The target was a transcriptional regulator from Desulforamulus, possibly a single domain of it.

Target sequence: MDEKEQLYVNLMMDHLPEDCEVIALKKQGYLTENMQFTQKAHQYVEDFLASKKEAVFLAIIELGPEARKSSIMKYAGIKQMGVLADVVNRLVVEGKVKKENGKFYILA

Starting minibinder: NEVVEDFEEDLYSIFSKEINAFRRYKEQGGSKEIGEKVIEKIEKLYNEFKEKVKKEKKLNEEQIKELIRLFDLFIKKLKFLQ

Predicted starting complex, target first:
């Protein structure tokens, strides 16, 4: 179980949060009283995704465009599909990856 | 199932972009009225996605329900952030 990935998933609210989860995120400095991200939350999200970019990029190179998403995730050490999607979105914006017909291609 | 994985990744990718844009809008003092119209437009895209998923012959009924459940969750997250 990866505590860093779990915190990321909690911040992105892949489920509707319980009151205790909201209280904890506010106490830890990730949420404001108005349920908005603090600078700490924005920094955590950016740092977490940056920490996964290289591993995902290498997984796409190594496994190729026909690889299943679960294989890419296993190679990169990622447990949640949402994390894969967020990292790949960053790689696409950076011009390193192209998405086509559900497949990931490395840009030369 | 590879097809299910491809649909799931695509769904997360689209909604992550929309949720991030919506979060930034609300952080900048975005109006509730415009936010409601944004959610309405995203719900319209939901209907288009639903029809696309129903046409996919490689998905069974249970897999289709799970994908629709994920979209419903994302709509609820937008309303929660409103």
């Amino acid at each position: 179980m990866d505590e860093k990935e779990q915190l990321y998933v909690n911040l992105m609210m892949d489920h509707l949060p319980e009151d205790c989860e909201v209280i904890a995120l506010k106490k830890q400095g990730y949420l404001t009283e108005n349920m908005q991200f603090t600078q700490k939350a924005h920094q955590y999200v950016e740092d977490f995704l940056a920490s996964k970019k290289e591993a995902v990029f290498l997984a796409i190179i190594e496994l190729g465009p026909e690889a299943r998403k679960s294989s890419i995730m296993k190679y990169a050490g990622i447990k949640q599909m949402g994390v894969l999607a967020d990292v790949v979105n960053r790689l696409v914006v950076e011009g390193k990856v192209k998405k086509e017909n559900g497949k990931f291609y490395i840009l030369a | 199932n590879e097809v299910v994985e491809d649909f799931e990744e695509d769904l997360y990718s689209i909604f992550s972009k929309e949720i991030n844009a919506f979060r930034r809008y609300k952080e900048q003092g975005g109006s509730k009225e415009i936010g409601e119209k944004v959610i309405e437009k995203i719900e319209k895209l939901y209907n288009e996605f639903k029809e696309k998923v129903k046409k996919e012959k490689k998905l069974n009924e249970e897999q289709i329900k799970e994908l629709i459940r994920l979209f419903d969750l994302f709509i609820k997250k937008l309303k929660f952030l409103q």

All structures and binding outcomes here were computed, and none was measured experimentally.

The first variant put arginine in place of the binder's Tyr46, and predicted binding was improved. Neither side chain, on the binder's second helix, made steady contact with the target, so the contacts did not explain the gain. This variant became the reference, the design against which later changes were made and compared.

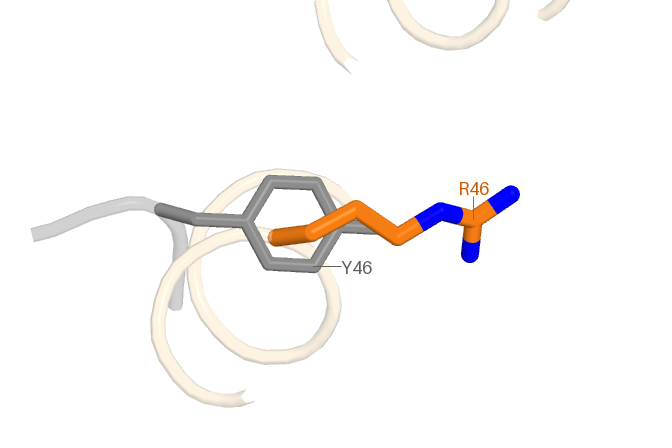
Arginine in place of Tyr46, with no target residue near enough to draw; close-ups show old side chains in gray, new ones in orange and target residues in blue. Dashes in these pictures mark polar contacts in a single prediction; only those that persist from model to model count as bonds in the text.

Leucine in place of Glu5, lysine in place of Arg23 and arginine in place of Phe80 were together predicted to diminish binding greatly. In the reference, Glu5 on the first helix formed a salt bridge with the target's Arg68 and hydrogen bonds to its Ser70 and the backbone of Lys69. Arg23 lay against the target's Phe37, and Phe80, on the third helix, against its Met13, Pro17 and Met35. The variant could not be placed reliably on the target, and no single change could be blamed.

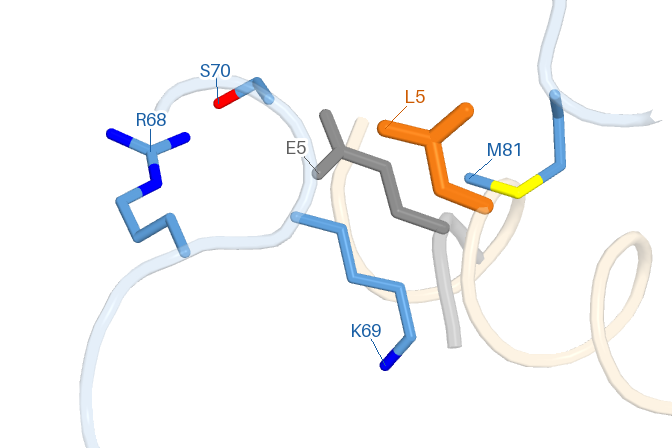
Leucine in place of Glu5, beside the target's Arg68, Lys69, Ser70 and Met81.

With aspartate in place of Glu5, lysine in place of Glu9 and histidine in place of Phe80, predicted affinity decreased sharply. No trustworthy binding arrangement emerged, so any explanation was tentative. Aspartate kept the charge but had less reach, lysine put a positive charge where Glu9 had paired with the target's Lys99, and histidine offered a nonpolar patch a more polar ring.

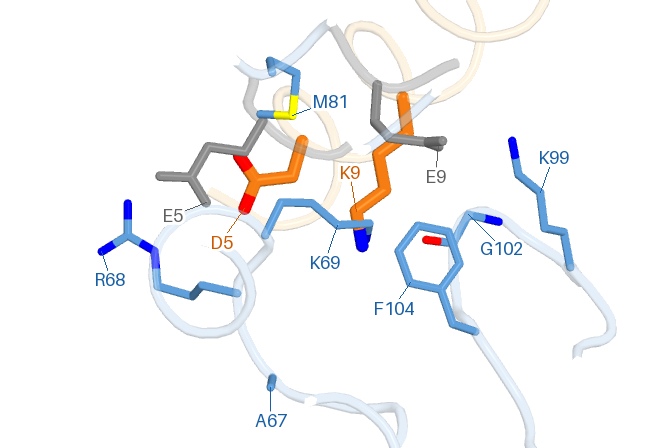
Aspartate in place of Glu5 and lysine in place of Glu9, overlaid on the reference near the target's Arg68, Lys69, Met81 and Lys99.

A variant with leucine in place of both Glu2 and Glu9, and arginine in place of Glu8, was expected to be a much weaker binder. Leu2 still touched the target's Arg68, and Leu9 kept the contacts with its Lys69, Met81, Ala85 and Phe104 but could not pair with Lys99. Arg8 left the target's Met81. The unchanged Glu5 also lost its salt bridge and a backbone hydrogen bond, which may have contributed.

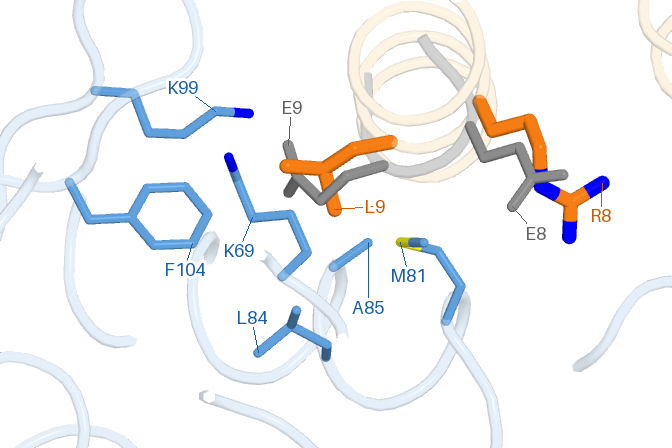
Leucine in place of Glu9 and arginine in place of Glu8, near the target's Met81, Ala85, Lys99 and Phe104.

Glycine in place of Ser13, on the first helix, was predicted to be harmful. The backbone hydrogen bond to the target's Asn89 survived, but the serine hydroxyl's bonds to Asn89 and Lys99 were gone, and a few contacts nearby lapsed. Those bonds probably mattered, although glycine can also loosen a helix.

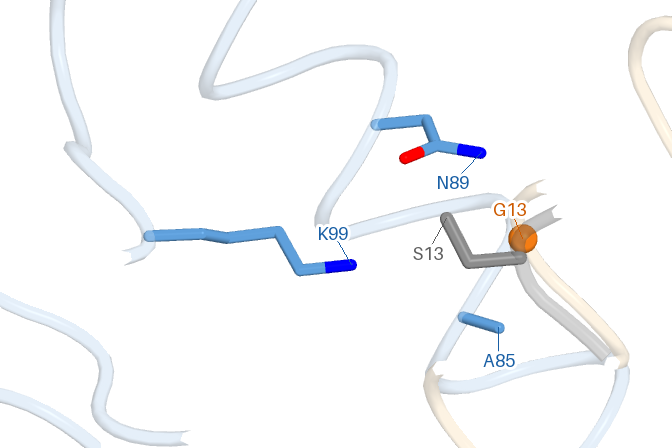
Glycine in place of Ser13, with the target's Ala85, Asn89 and Lys99.

Glycine in place of Asp10 left predicted binding essentially unchanged, and the reference was retained. Asp10 had formed a salt bridge with the target's Lys99, whereas glycine made no steady contact. That pairing seemed dispensable, perhaps because the binder's Glu9 and Ser13 also engaged the same lysine.

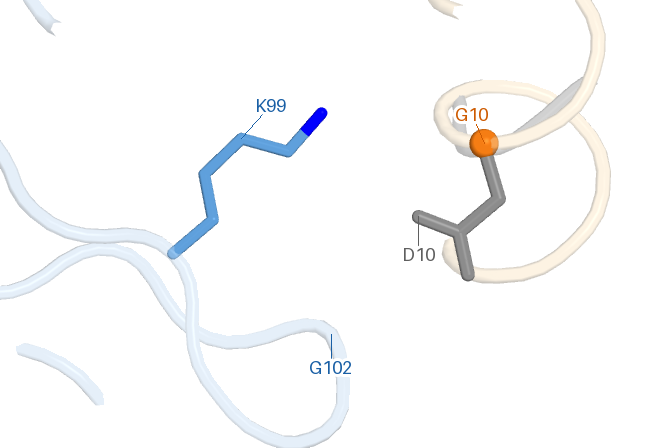
Glycine in place of Asp10, near the target's Lys99 and Gly102.

Predicted binding was reduced by methionine in place of Glu9. The flexible, nonpolar chain kept glutamate's packing partners and also reached the target's Leu84 and Val88. However, the salt bridge to Lys99 disappeared, as did one between the binder's Asp6 and the target's Lys103. The extra packing apparently did not make up for the losses.

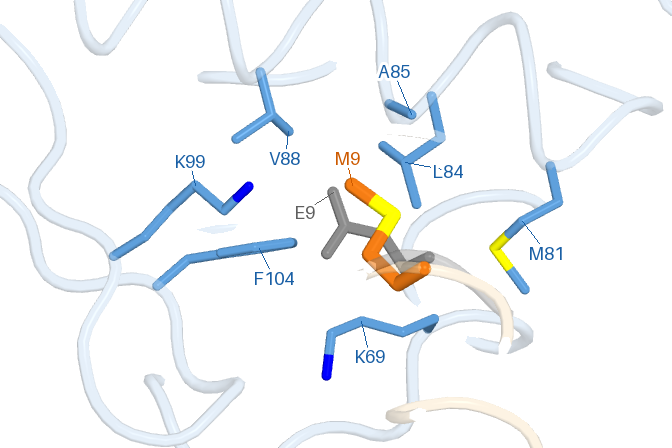
Methionine in place of Glu9, among the target's Met81, Leu84, Ala85, Val88 and Phe104.

Glutamine in place of Glu8, glutamate in place of Asp10 and arginine in place of Lys76 were predicted to be harmless together, though they brought no gain and were not kept. Gln8 and Arg76 only grazed the target's Met81 and Leu16, respectively, where their predecessors had packed, and Glu10 lost the link to Lys99. All three contacts therefore looked peripheral.

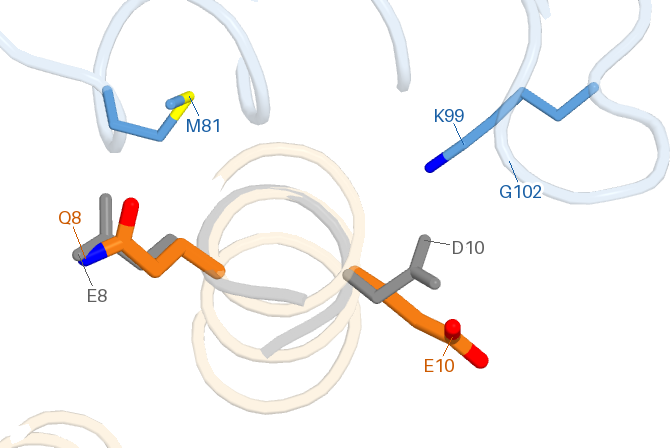
Glutamine in place of Glu8 and glutamate in place of Asp10, with the target's Met81, Lys99 and Gly102.

Predicted affinity decreased with serine in place of Tyr12, glycine in place of Asn20 and isoleucine in place of Lys77. The tyrosine had covered the target's Met81 and Gly82, which the small serine scarcely reached. Gly20 gave up only a faint contact with the target's Met12. Ile77 packed against the target's Met13 and His15 but could not donate lysine's hydrogen bond to the Met13 backbone. Losing either the ring or that bond could have been responsible.

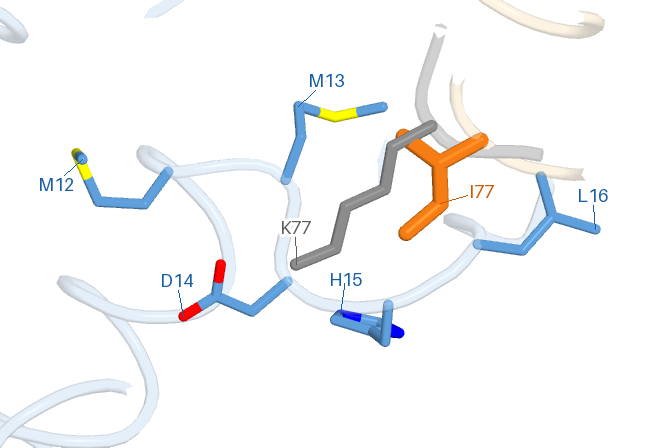
Isoleucine in place of Lys77, beside the target's Met12 through Leu16.

Leucine in place of Glu5, this time alone, was predicted to diminish binding. Leucine rested on the target's Met81 and abandoned the salt bridge and hydrogen bonds at Arg68, Lys69 and Ser70. The drop was smaller than when positions 23 and 80 had also changed, suggesting that at least one of those changes had carried its own cost.

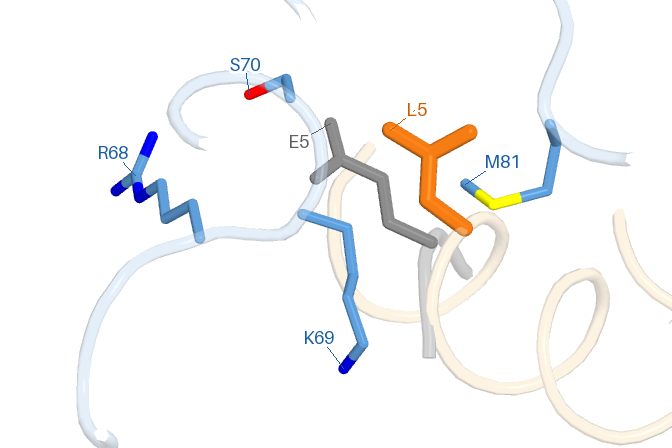
Leucine in place of Glu5, with the target's Arg68, Lys69, Ser70 and Met81.

Arginine in place of Glu5 was also expected to give a weaker binder. Like leucine, it touched only the target's Met81. The binder's Glu2 picked up hydrogen bonds to the target's Ser70 and Lys69 backbone, evidently without compensating. The site seemed to want a well-positioned carboxylate, able both to accept hydrogen bonds and to balance Arg68.

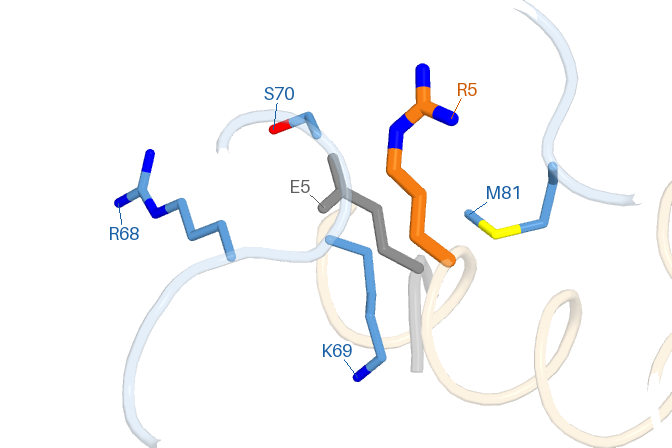
Arginine in place of Glu5, near the target's Arg68, Lys69, Ser70 and Met81.

Tyrosine in place of Asn1, alanine in place of Glu2 and isoleucine in place of Asp10 were predicted to be very harmful in combination. The model found no dependable way to seat this variant. Asn1 had merely brushed the target's Arg68, Glu2 had leaned on it, and Asp10's salt bridge had already appeared expendable, so the old contacts did not account for so large a fall.

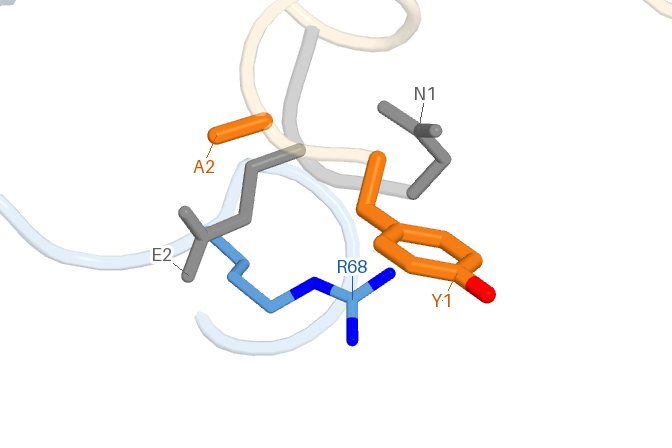
Tyrosine in place of Asn1 and alanine in place of Glu2, overlaid on the reference beside the target's Arg68.

Lysine in place of both Glu2 and Ile14, with phenylalanine in place of Glu9, was predicted to boost binding, and this variant became the reference. Lys2 still lay against the target's Arg68, while position 14 had no steady contact before or after. Phe9 gave up the salt bridge but packed against the target's Lys69, Met81, Leu84, Ala85, Val88, Lys99 and Phe104. A broad, rigid ring may have filled this largely nonpolar site better than leucine or methionine had, although its contribution was never separated from those of the two lysines.

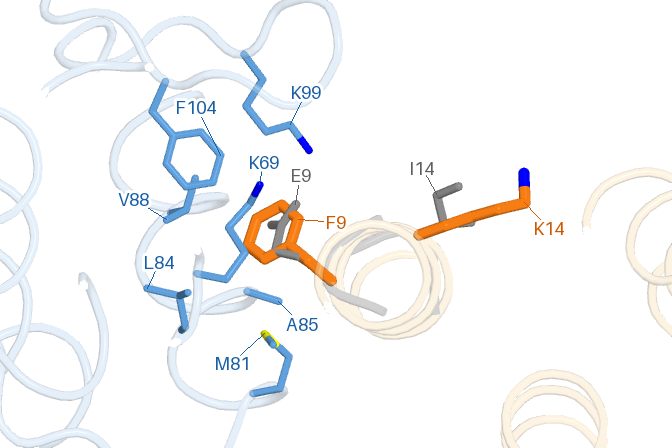
Phenylalanine in place of Glu9 and lysine in place of Ile14, with target residues including Met81, Leu84, Val88 and Phe104.

Predicted binding was greatly reduced with phenylalanine in place of Lys77. In the new reference, this lysine hydrogen-bonded to the backbone of the target's Met13 and Asp14, formed a salt bridge with Asp14 and packed along that loop as far as His15. Phenylalanine made no steady contact, and the binder shifted on the target, losing contacts with Arg68 and Gln36. Lysine's charged tip had probably anchored the third helix.

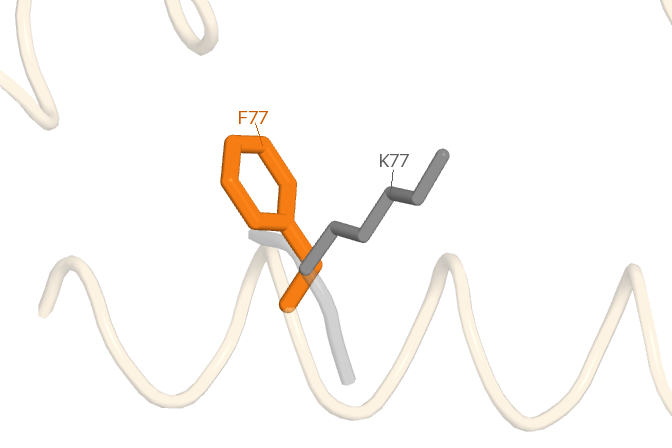
Phenylalanine in place of Lys77, with the reference overlaid on the variant and no target residue near enough to draw.

Tyrosine in place of both Glu5 and Leu73, with asparagine in place of Lys77, was expected to make a far weaker binder. Its position on the target was too uncertain to read new contacts. The changes removed two charged side chains that had already looked important, as well as the leucine that rested on the target's His15 and Leu16, and their effects could not be separated.

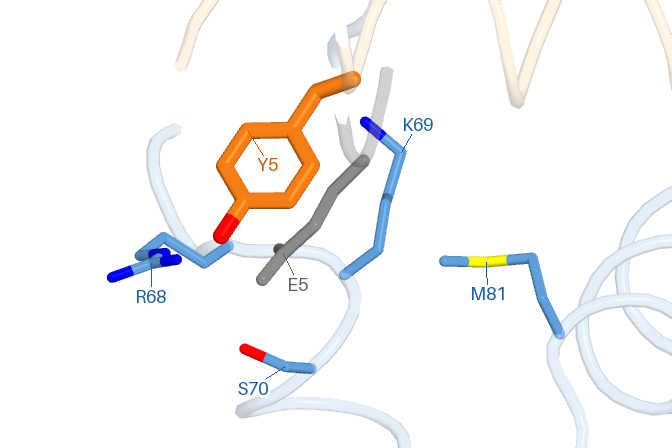
Tyrosine in place of Glu5, overlaid on the reference near the target's Arg68, Lys69, Ser70 and Met81.

With lysine in place of the binder's Arg69, predicted affinity decreased. Neither side chain on this part of the third helix touched the target steadily. The binder's Lys26 lost a backbone hydrogen bond to the target's Gln36, but the contacts offered no direct explanation.

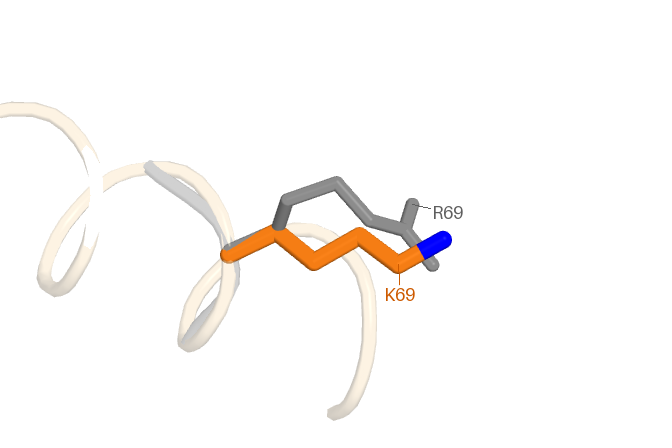
Lysine in place of the binder's Arg69, with no target residue near enough to draw.

The best design overall carried Lys2, Phe9, Lys14 and Arg46. Its interface was modelled with confidence, and it was predicted to bind more strongly than the starting design.

Final sequence: NKVVEDFEFDLYSKFSKEINAFRRYKEQGGSKEIGEKVIEKIEKLRNEFKEKVKKEKKLNEEQIKELIRLFDLFIKKLKFLQ

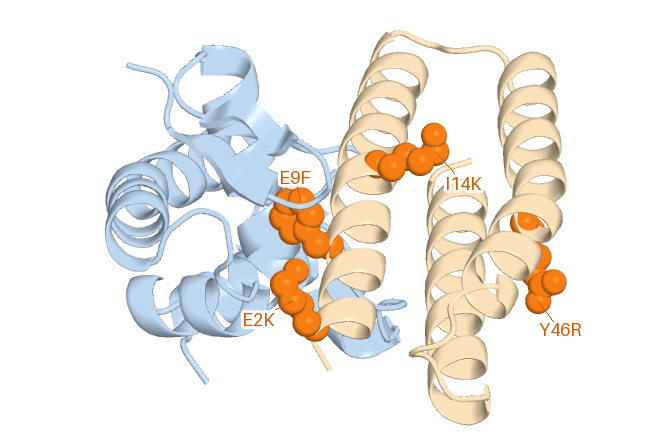
The final complex, with the target in pale blue, the binder in pale orange and side chains that differ from the start as orange spheres.

The predictions favored an interface carried by the binder's first and third helices. The clearest preferences were glutamate at position 5 for the target's Arg68 to Ser70 segment, serine's hydroxyl at 13 for its Asn89 and Lys99, and lysine at 77 for its Met13 and Asp14. With support only from combined changes, they also favored aromatic rings on nonpolar surfaces: Phe9 among the target's Met81, Leu84, Val88 and Phe104, Tyr12 over its Met81 and Gly82, and Phe80 against its Met13, Pro17 and Met35.

Positions 8, 10 and 76 tolerated conservative changes, while arginine was preferred at 46 and 69 for reasons the contacts did not reveal. The predictions argued against nonpolar or positive side chains at 5, glycine at 13, methionine at 9 and nonpolar replacements for Lys77.